A minibinder for phosphoribosylglycinamide formyltransferase

How does a small helical protein cover a surface where aromatic and aliphatic side chains lie close to lysines and arginine? Nonpolar groups gain from being shielded from water, while charged and polar groups need new partners when their water is taken away. This site on phosphoribosylglycinamide formyltransferase, from the Terrabacteria group, asks a binder to handle both.

The target sequence, possibly one domain of the protein: MTPEETAVLDRLRAVCLALPEVEERESHGEPTWFIRGKRTLAMFSSHHHGKRLGFWCPAPEGVQELRMEQDPDVFYRPPYVGVHGWLGVNLDAGPDWEDVEEIVRDAYLKVAPKTLAARLA

The starting binder, 89 residues long: SELERIISKEIEIMVAAAAEYFGPELEYSEKEWNRLRRVARELIEAEIEEELEEGPLTKSALHEVFTNVFFKLGDVVQEIKKEKAAAEQ

This is the structural model for those sequences.
């Protein structure tokens, strides 16, 4: 990984691990974050194999389409899980980390068990 | 059963997508396709059991199961990739 990719990964890792009971595990060679080792919160995507630098995560209903309309250079529909409303986030172009934090928090609230989600409300 | 039909149909979609995304350079044998299907089913069934401990099995809960299993199939694809590399030596 390049220094730029490593810096993005480290910042995203900090965002994810700040949330209750989030764990990191390597999946298919990429860092991936899980809630209680079960529900996928986010998956890192590196430039490796020509893929975009960024991550995929769940999104509230309608948010995928809205964000893609507002900024199609940053937001996209990932393979398979995109059918279920997941959001792809391109971080190559200098990410808005405040926005990333909001996106990841909303992903958490969508998929976390009710008892964990209540701790953030 | 209707649930079994839903799972069987989704496994075909999921496995094809996982193979394409996580291992696009690989040529999968029928044995390897069947391995992906078998593992997907085992993981889906295990996660459904866990969901039932938290409440009734809704379509939303099934969607979460399917997305989680899709990502776990990435590990299986990496195992297949390593096995193919070893066999070519």
């Amino acid at each position: 990984m390049t220094p730029e990719e490593t810096a993005v990964l480290d910042r995203l890792r900090a965002v994810c691990l700040a949330l209750p009971e989030v764990e990191e595990r390597e999946s298919h060679g990429e860092p991936t974050w899980f809630i209680r080792g079960k529900r996928t919160l986010a998956m890192f995507s590196s430039h490796h194999h020509g893929k975009r630098l960024g991550f995929w995560c769940p999104a509230p209903e309608g948010v995928q389409e809205l964000r893609m309309e507002q900024d199609p250079d940053v937001f996209y529909r990932p393979p398979y899980v995109g059918v279920h409303g997941w959001l792809g986030v391109n971080l190559d172009a200098g990410p808005d980390w405040e926005d990333v934090e909001e996106i990841v928090r909303d992903a958490y609230l969508k998929v976390a068990p009710k008892t964990l989600a209540a701790r953030l409300a | 059963s209707e649930l079994e039909r839903i799972i069987s149909k989704e496994i075909e979609i999921m496995v094809a997508a996982a193979a394409e995304y996580f291992g696009p350079e690989l040529e999968y044998s029928e044995k390897e396709w069947n391995r992906l299907r078998r593992v997907a089913r085992e993981l889906i069934e295990a996660e459904i059991e866990e969901e039932l401990e938290e409440g009734p099995l809704t379509k939303s809960a099934l969607h979460e199961v399917f997305t989680n299993v899709f990502f776990k199939l990435g590990d299986v694809v990496q195992e297949i990739k390593k096995e193919k590399a070893a066999a070519e030596q």

All structures and binding outcomes here are computational estimates, and none has been measured. Each variant is made from the incumbent, the best design so far, and compared with it. Replacements are always in the binder, and they carry forward only when a variant becomes the incumbent.

What does F22W+F71N do, with a larger ring in helix 1 and a small amide in helix 3?

Prediction: The modelled interaction gets much weaker. W22 still lies against target H28 and adds a hydrogen bond to it. F71 touches target T40, M43, W56, V81 and W86, of which N71 keeps only M43. Losing that largely nonpolar packing is the likely cost, though the replacements are not tested separately.

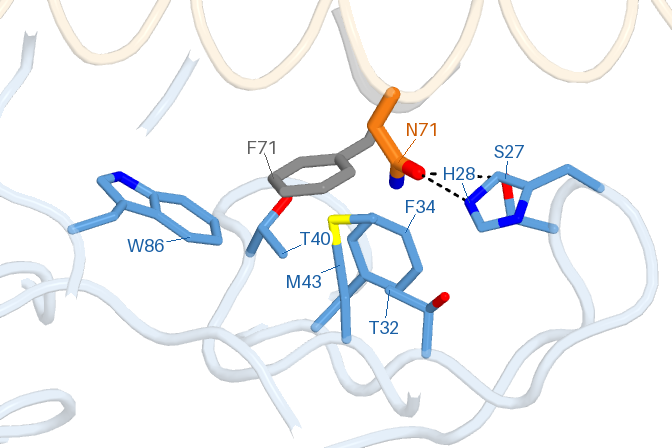
F71N, with the old side chain in gray, the new one in orange, and target residues including T40, M43 and W86 in blue. Here and below, any dashes link polar atoms that lie close in one sampled model; a bond that most other predictions lack is treated as absent in the text.

How does Y21R+F70I fare, exchanging aromatic rings in helices 1 and 3 for a cation and a branched hydrocarbon?

Prediction: It is a far poorer predicted binder. In the incumbent, Y21 rests on target K51, W56 and P79, with a backbone hydrogen bond to K51, while F70 meets target Y80 and V81. The variant cannot be placed reliably on the target, so there are no new contacts to explain the loss.

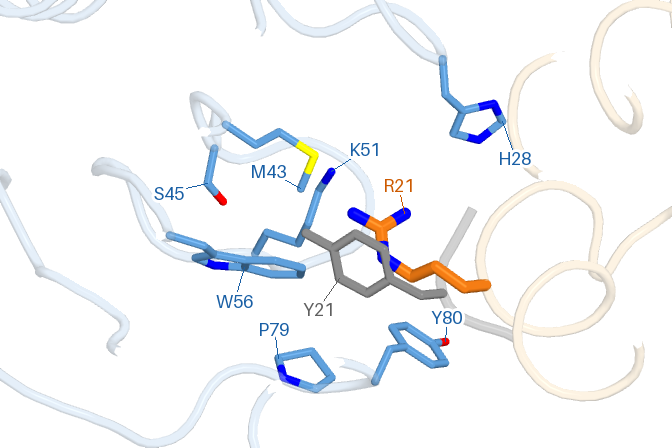
Y21R, shown with target K51, W56 and P79.

What follows from shortening a polar side chain in helix 3 with Q78S?

Prediction: Expected binding is about the same. Q78 leans on target H28, which serine hardly reaches, suggesting that this contact contributes little.

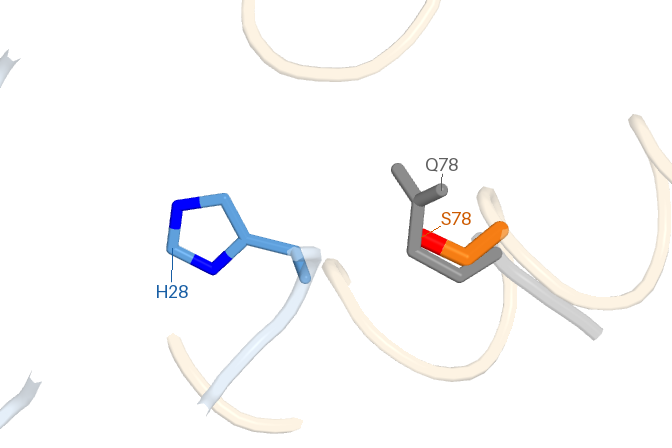
Q78S beside target H28.

And if Q78E keeps the length but adds a negative charge?

Prediction: The modelled interaction is essentially unchanged. Glutamate lies against target H28 as glutamine does, and its charge brings no evident advantage.

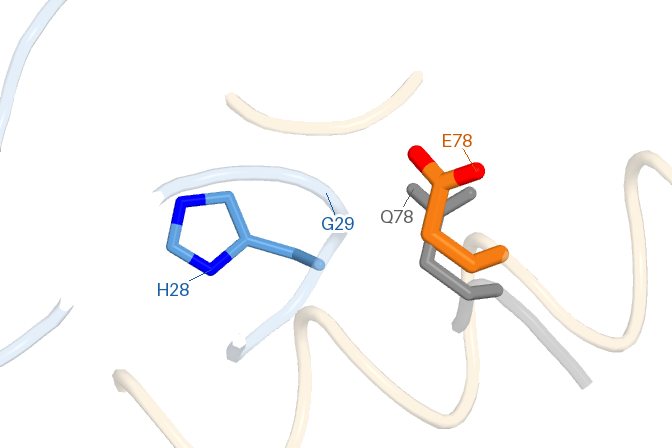
Q78E with target H28 and G29.

What does a hydroxyl do when F70Y adds it to a ring in helix 3?

Prediction: The modelled interaction gets stronger, and this variant becomes the incumbent. Tyrosine sits against target Y80 and V81, just as phenylalanine does. A ring suits those aromatic and aliphatic neighbours, but the contacts do not explain the gain.

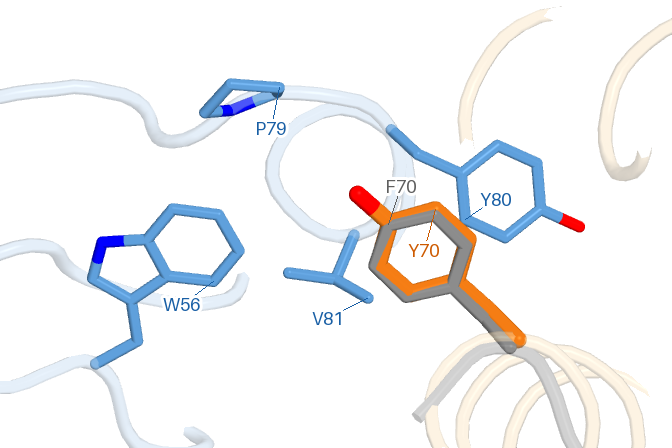
F70Y near target Y80 and V81.

Suppose helix 3 now takes H63K+Y70N, trading rings for an amine and an amide. What then?

Prediction: By the model, binding is about as likely, so the incumbent stays. K63 gives up the histidine's contact with target H84. N70 replaces ring packing with hydrogen bonds to target Y80 and H84, and the binder shifts. Its E10 loses a hydrogen bond to target Y80, and its I13 and M14 leave that ring as its Y21 and F22 arrive. Binder E50 also gains a salt bridge to target R39. The new arrangement may repay what is lost.

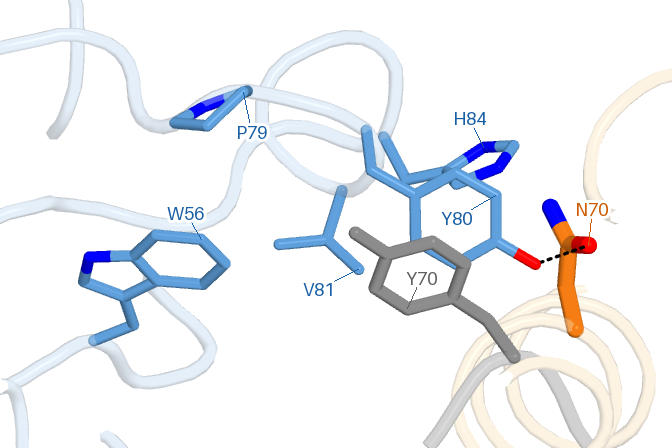
Y70N with target Y80, V81 and H84.

What happens when T67A trims a threonine in helix 3 to alanine?

Prediction: It is expected neither to help nor to hurt, and T67 stays. Alanine keeps contact with target V81 and W86 but loses H84. That histidine gains a hydrogen bond from binder H63 and packing from binder F66, which may compensate.

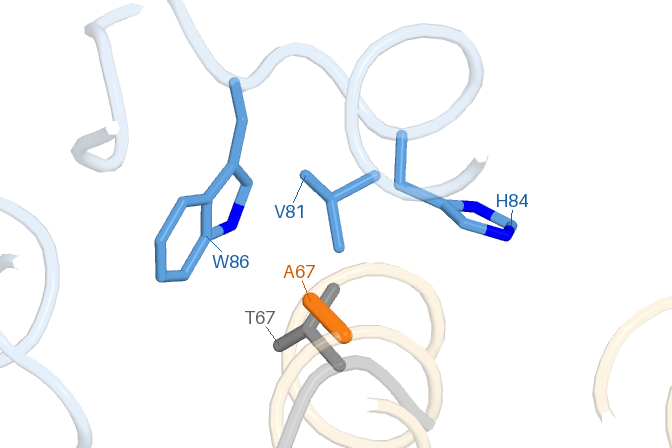
T67A among target V81, H84 and W86.

How does F71Y fare, placing a hydroxyl on the ring next to binder Y70?

Prediction: This variant is much less likely to bind, by the model. Tyrosine retains target M43, W56 and V81, but loses T40 and W86 and touches H28 instead. Plausibly, this mostly nonpolar patch accommodates a hydroxyl poorly, and the ring has to sit differently.

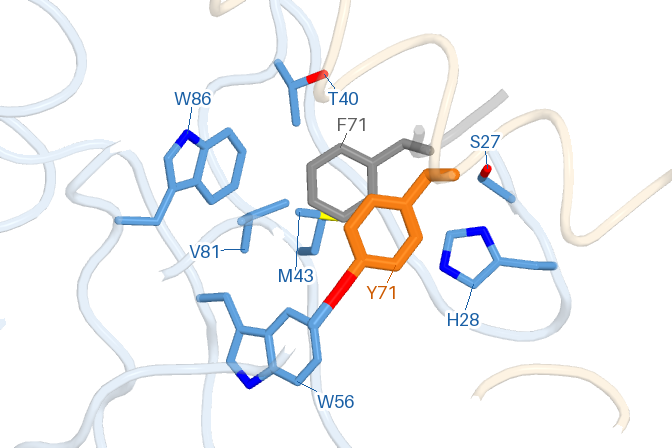
F71Y with target H28, T40, M43, W56, V81 and W86.

What comes of extending a nonpolar side chain from helix 1 with A17M?

Prediction: Computed binding holds level. Alanine already touches target Y80, and methionine reaches P79 as well. The added contact may only offset the cost of ordering a flexible chain.

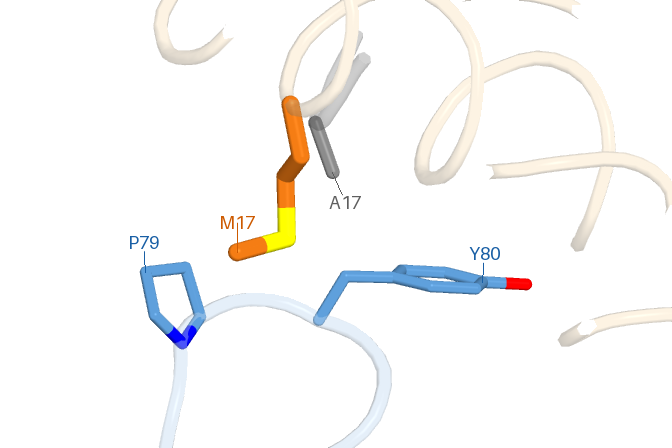
A17M beside target P79 and Y80.

Does the length of an acid in helix 2 matter, as in E51D?

Prediction: The model sees little difference in binding. The salt bridge moves from target R39 to target K38. With adjacent positive charges on offer, either acid apparently finds a partner.

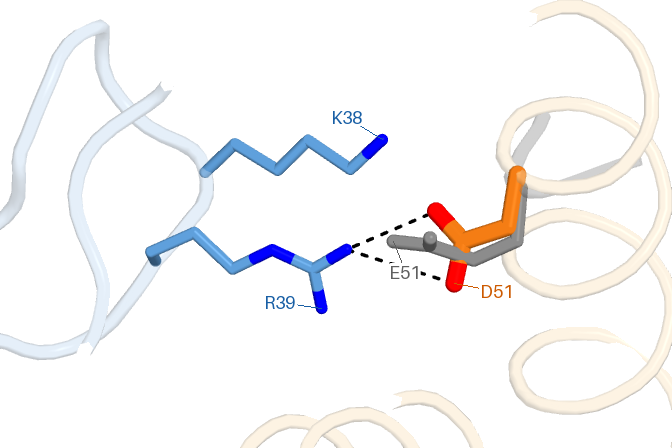
E51D with target K38 and R39.

What about F71Q, which offers a longer amide than asparagine at this helix 3 position?

Prediction: It is expected to hurt binding. Of the phenylalanine's target partners, glutamine holds only M43, letting go of T40, W56, V81 and W86. Together with the asparagine and tyrosine variants, this suggests that polar groups are unwelcome here.

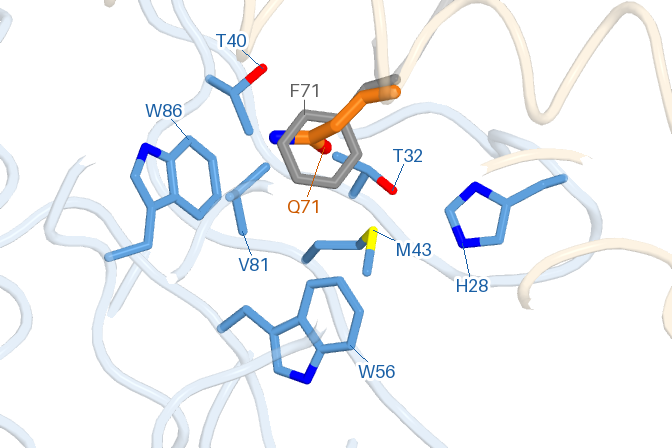
F71Q with target M43, W56, V81 and W86.

Where does E64D+Q78Y lead, with a shorter acid and a new ring in helix 3?

Prediction: It is a comparable predicted binder. E64 forms a salt bridge with target R39, which D64 only grazes. Y78 keeps the contact with target H28 and extends to G29. The effects may both be small, or they may cancel.

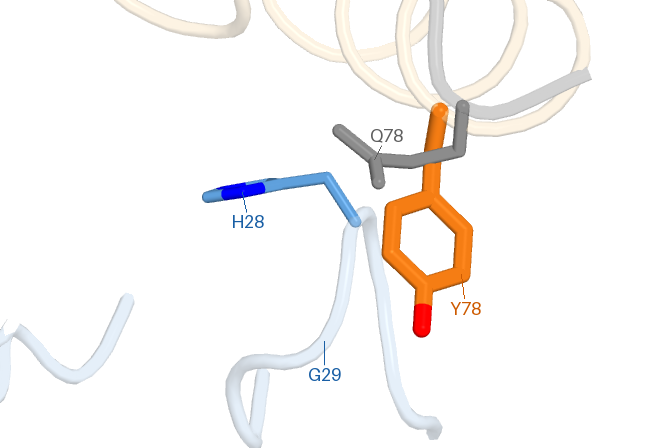
Q78Y near target H28 and G29.

What changes when H63Q swaps an imidazole in helix 3 for an amide?

Prediction: Modelled binding scarcely moves. Glutamine rests against target H84 as histidine does, so that contact seems not to require a ring. Elsewhere, binder E51 loses its salt bridge to target R39.

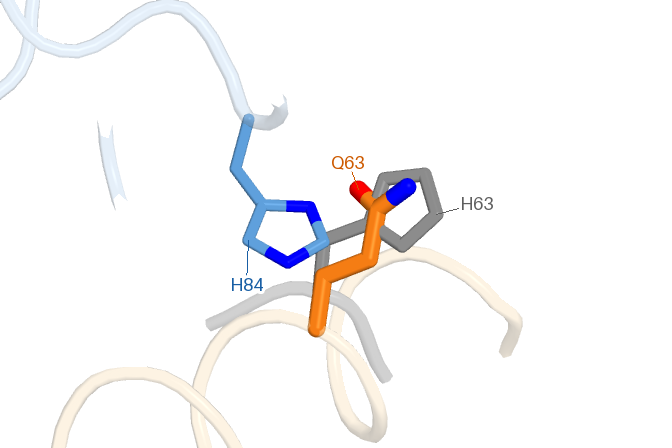
H63Q beside target H84.

How does helix 3 respond to N68Q+F71V, a longer amide paired with a smaller nonpolar group?

Prediction: The pair gives a better predicted binder and joins F70Y in the new incumbent. Q68 keeps the asparagine's hydrogen bond to the backbone of target T40 and packs against R39 and T40. V71 touches only target T40 and W86, but unlike the other replacements there it is purely hydrocarbon. Binder H63 and T67 gain hydrogen bonds to target H84 and W86 respectively, and binder E64 gains a salt bridge to target K110. The helix may settle more favorably, though neither replacement can be credited alone.

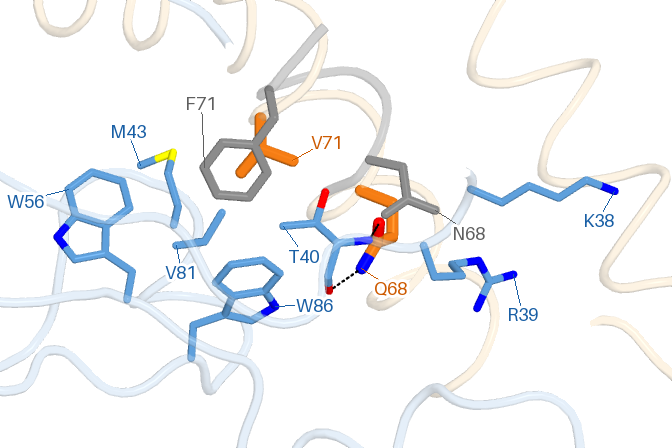
N68Q+F71V with target R39, T40 and W86.

What does T67A do when its neighbours are Q68 and V71?

Prediction: The modelled interaction gets much stronger, making this variant the incumbent. Alanine keeps target V81 and W86, giving up the threonine's contact with H84 and its hydrogen bond to W86. Binder E64 now hydrogen bonds to that tryptophan and lies against target P58, while binder E54 gains a backbone hydrogen bond with target K114. Removing the hydroxyl may free the tryptophan for another partner. The same replacement is neutral beside N68 and F71, so its value depends on its surroundings.

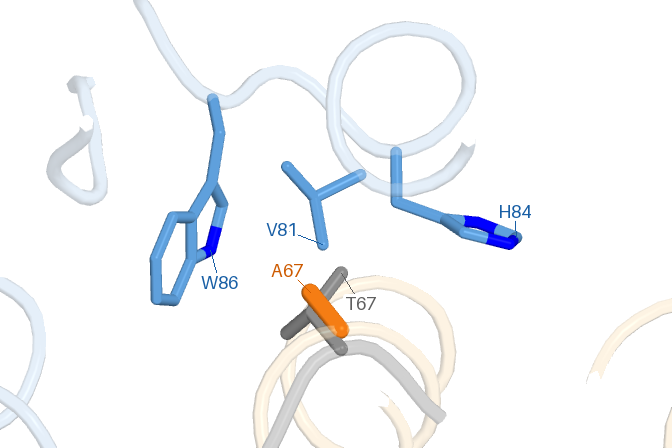
T67A with target V81, H84 and W86.

What if Q68Y puts a ring in place of that helix 3 amide?

Prediction: Expected binding falls sharply, and Q68 stays. Tyrosine lies against target F34 and K38, abandoning R39 and the hydrogen bond to the T40 backbone. Binder V71 gains target M43, but binder E54 loses target K114, and binder K72 loses its hydrogen bond to the backbone of target K38. A bulky ring probably cannot reproduce the backbone bond that either amide makes.

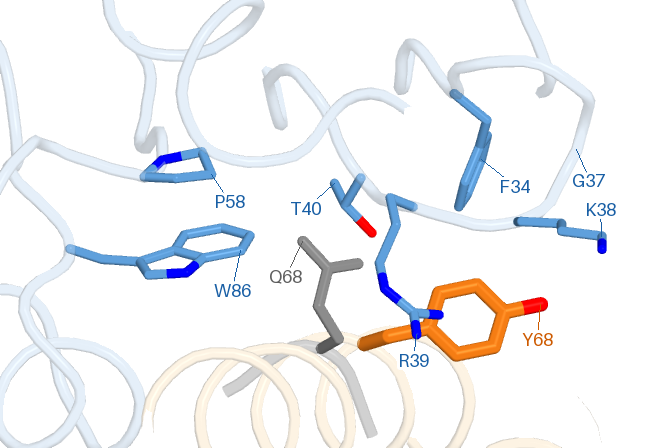
Q68Y among target F34, K38, R39 and T40.

How much difference does K72S make, shortening a lysine one turn further along helix 3?

Prediction: Hardly any, in modelled binding. Serine has no lasting target contact, so the bond to the backbone of target K38 disappears. Binder Y21 also loses target K51, and binder E54 its backbone bond with target K114. These contacts appear dispensable here.

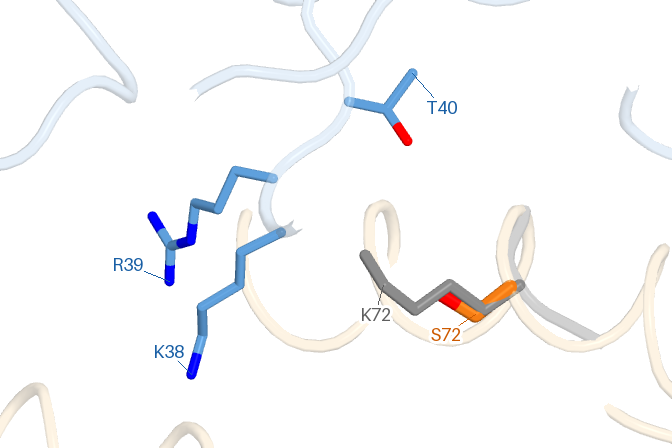
K72S near target K38, R39 and T40.

What results from V69T+Y70F, adding a hydroxyl at one helix 3 position and removing one from the next?

Prediction: The variant is about as likely to bind, by the model, and the incumbent stands. Neither valine nor threonine at 69 steadily engages the target. F70 meets target Y80 and V81 as tyrosine does, while binder E54 loses its backbone bond with target K114. The earlier advantage of tyrosine is not evident, perhaps because of the changed neighbours or the accompanying V69T.

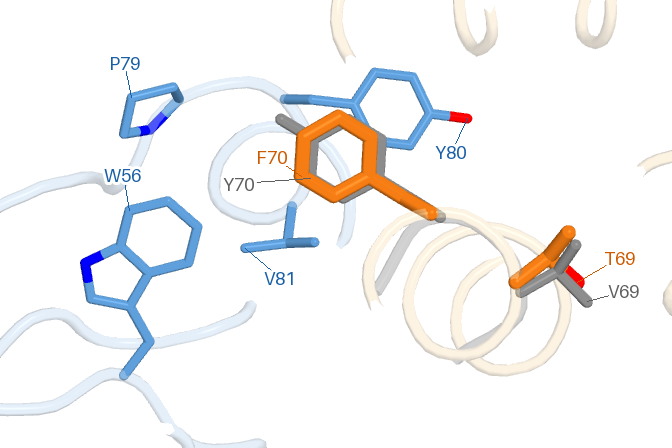
V69T+Y70F with target W56, P79, Y80 and V81.

The best design overall carries T67A+N68Q+F70Y+F71V. It is a far better predicted binder than the start, and its interface is modelled with confidence.

Its sequence: SELERIISKEIEIMVAAAAEYFGPELEYSEKEWNRLRRVARELIEAEIEEELEEGPLTKSALHEVFAQVYVKLGDVVQEIKKEKAAAEQ

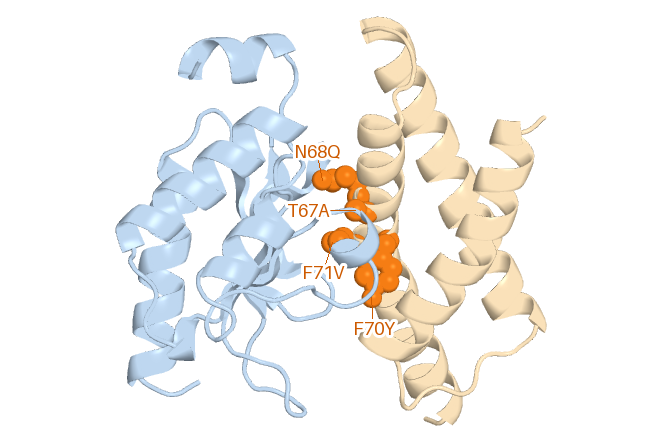
The final complex, with the target in pale blue, the binder in pale orange, and side chains that differ from the start as orange spheres.

So what does this target want from a binder? The predictions favor a helix 3 with small nonpolar side chains, A67 and V71, against target W86, together with an amide, Q68, that reaches the backbone of target T40. These are best taken as a set, since alanine helps only once the other two are present. At binder position 70 they favor tyrosine against target Y80 and V81, although phenylalanine and asparagine each keep pace in particular combinations.

Around that centre, binder E10, I13, M14 and A17 gather on target Y80, and binder Y21 covers target W56 and P79. The acids of helix 2 pair with target K38 and R39, while binder E64 engages target W86 and K110, though most of these supporting positions are not varied alone. Binder positions 17, 51, 63, 72 and 78 tolerate the replacements tried. The predictions argue against a polar group at 71, a bulky ring at 68, and the combination of arginine at 21 with isoleucine at 70.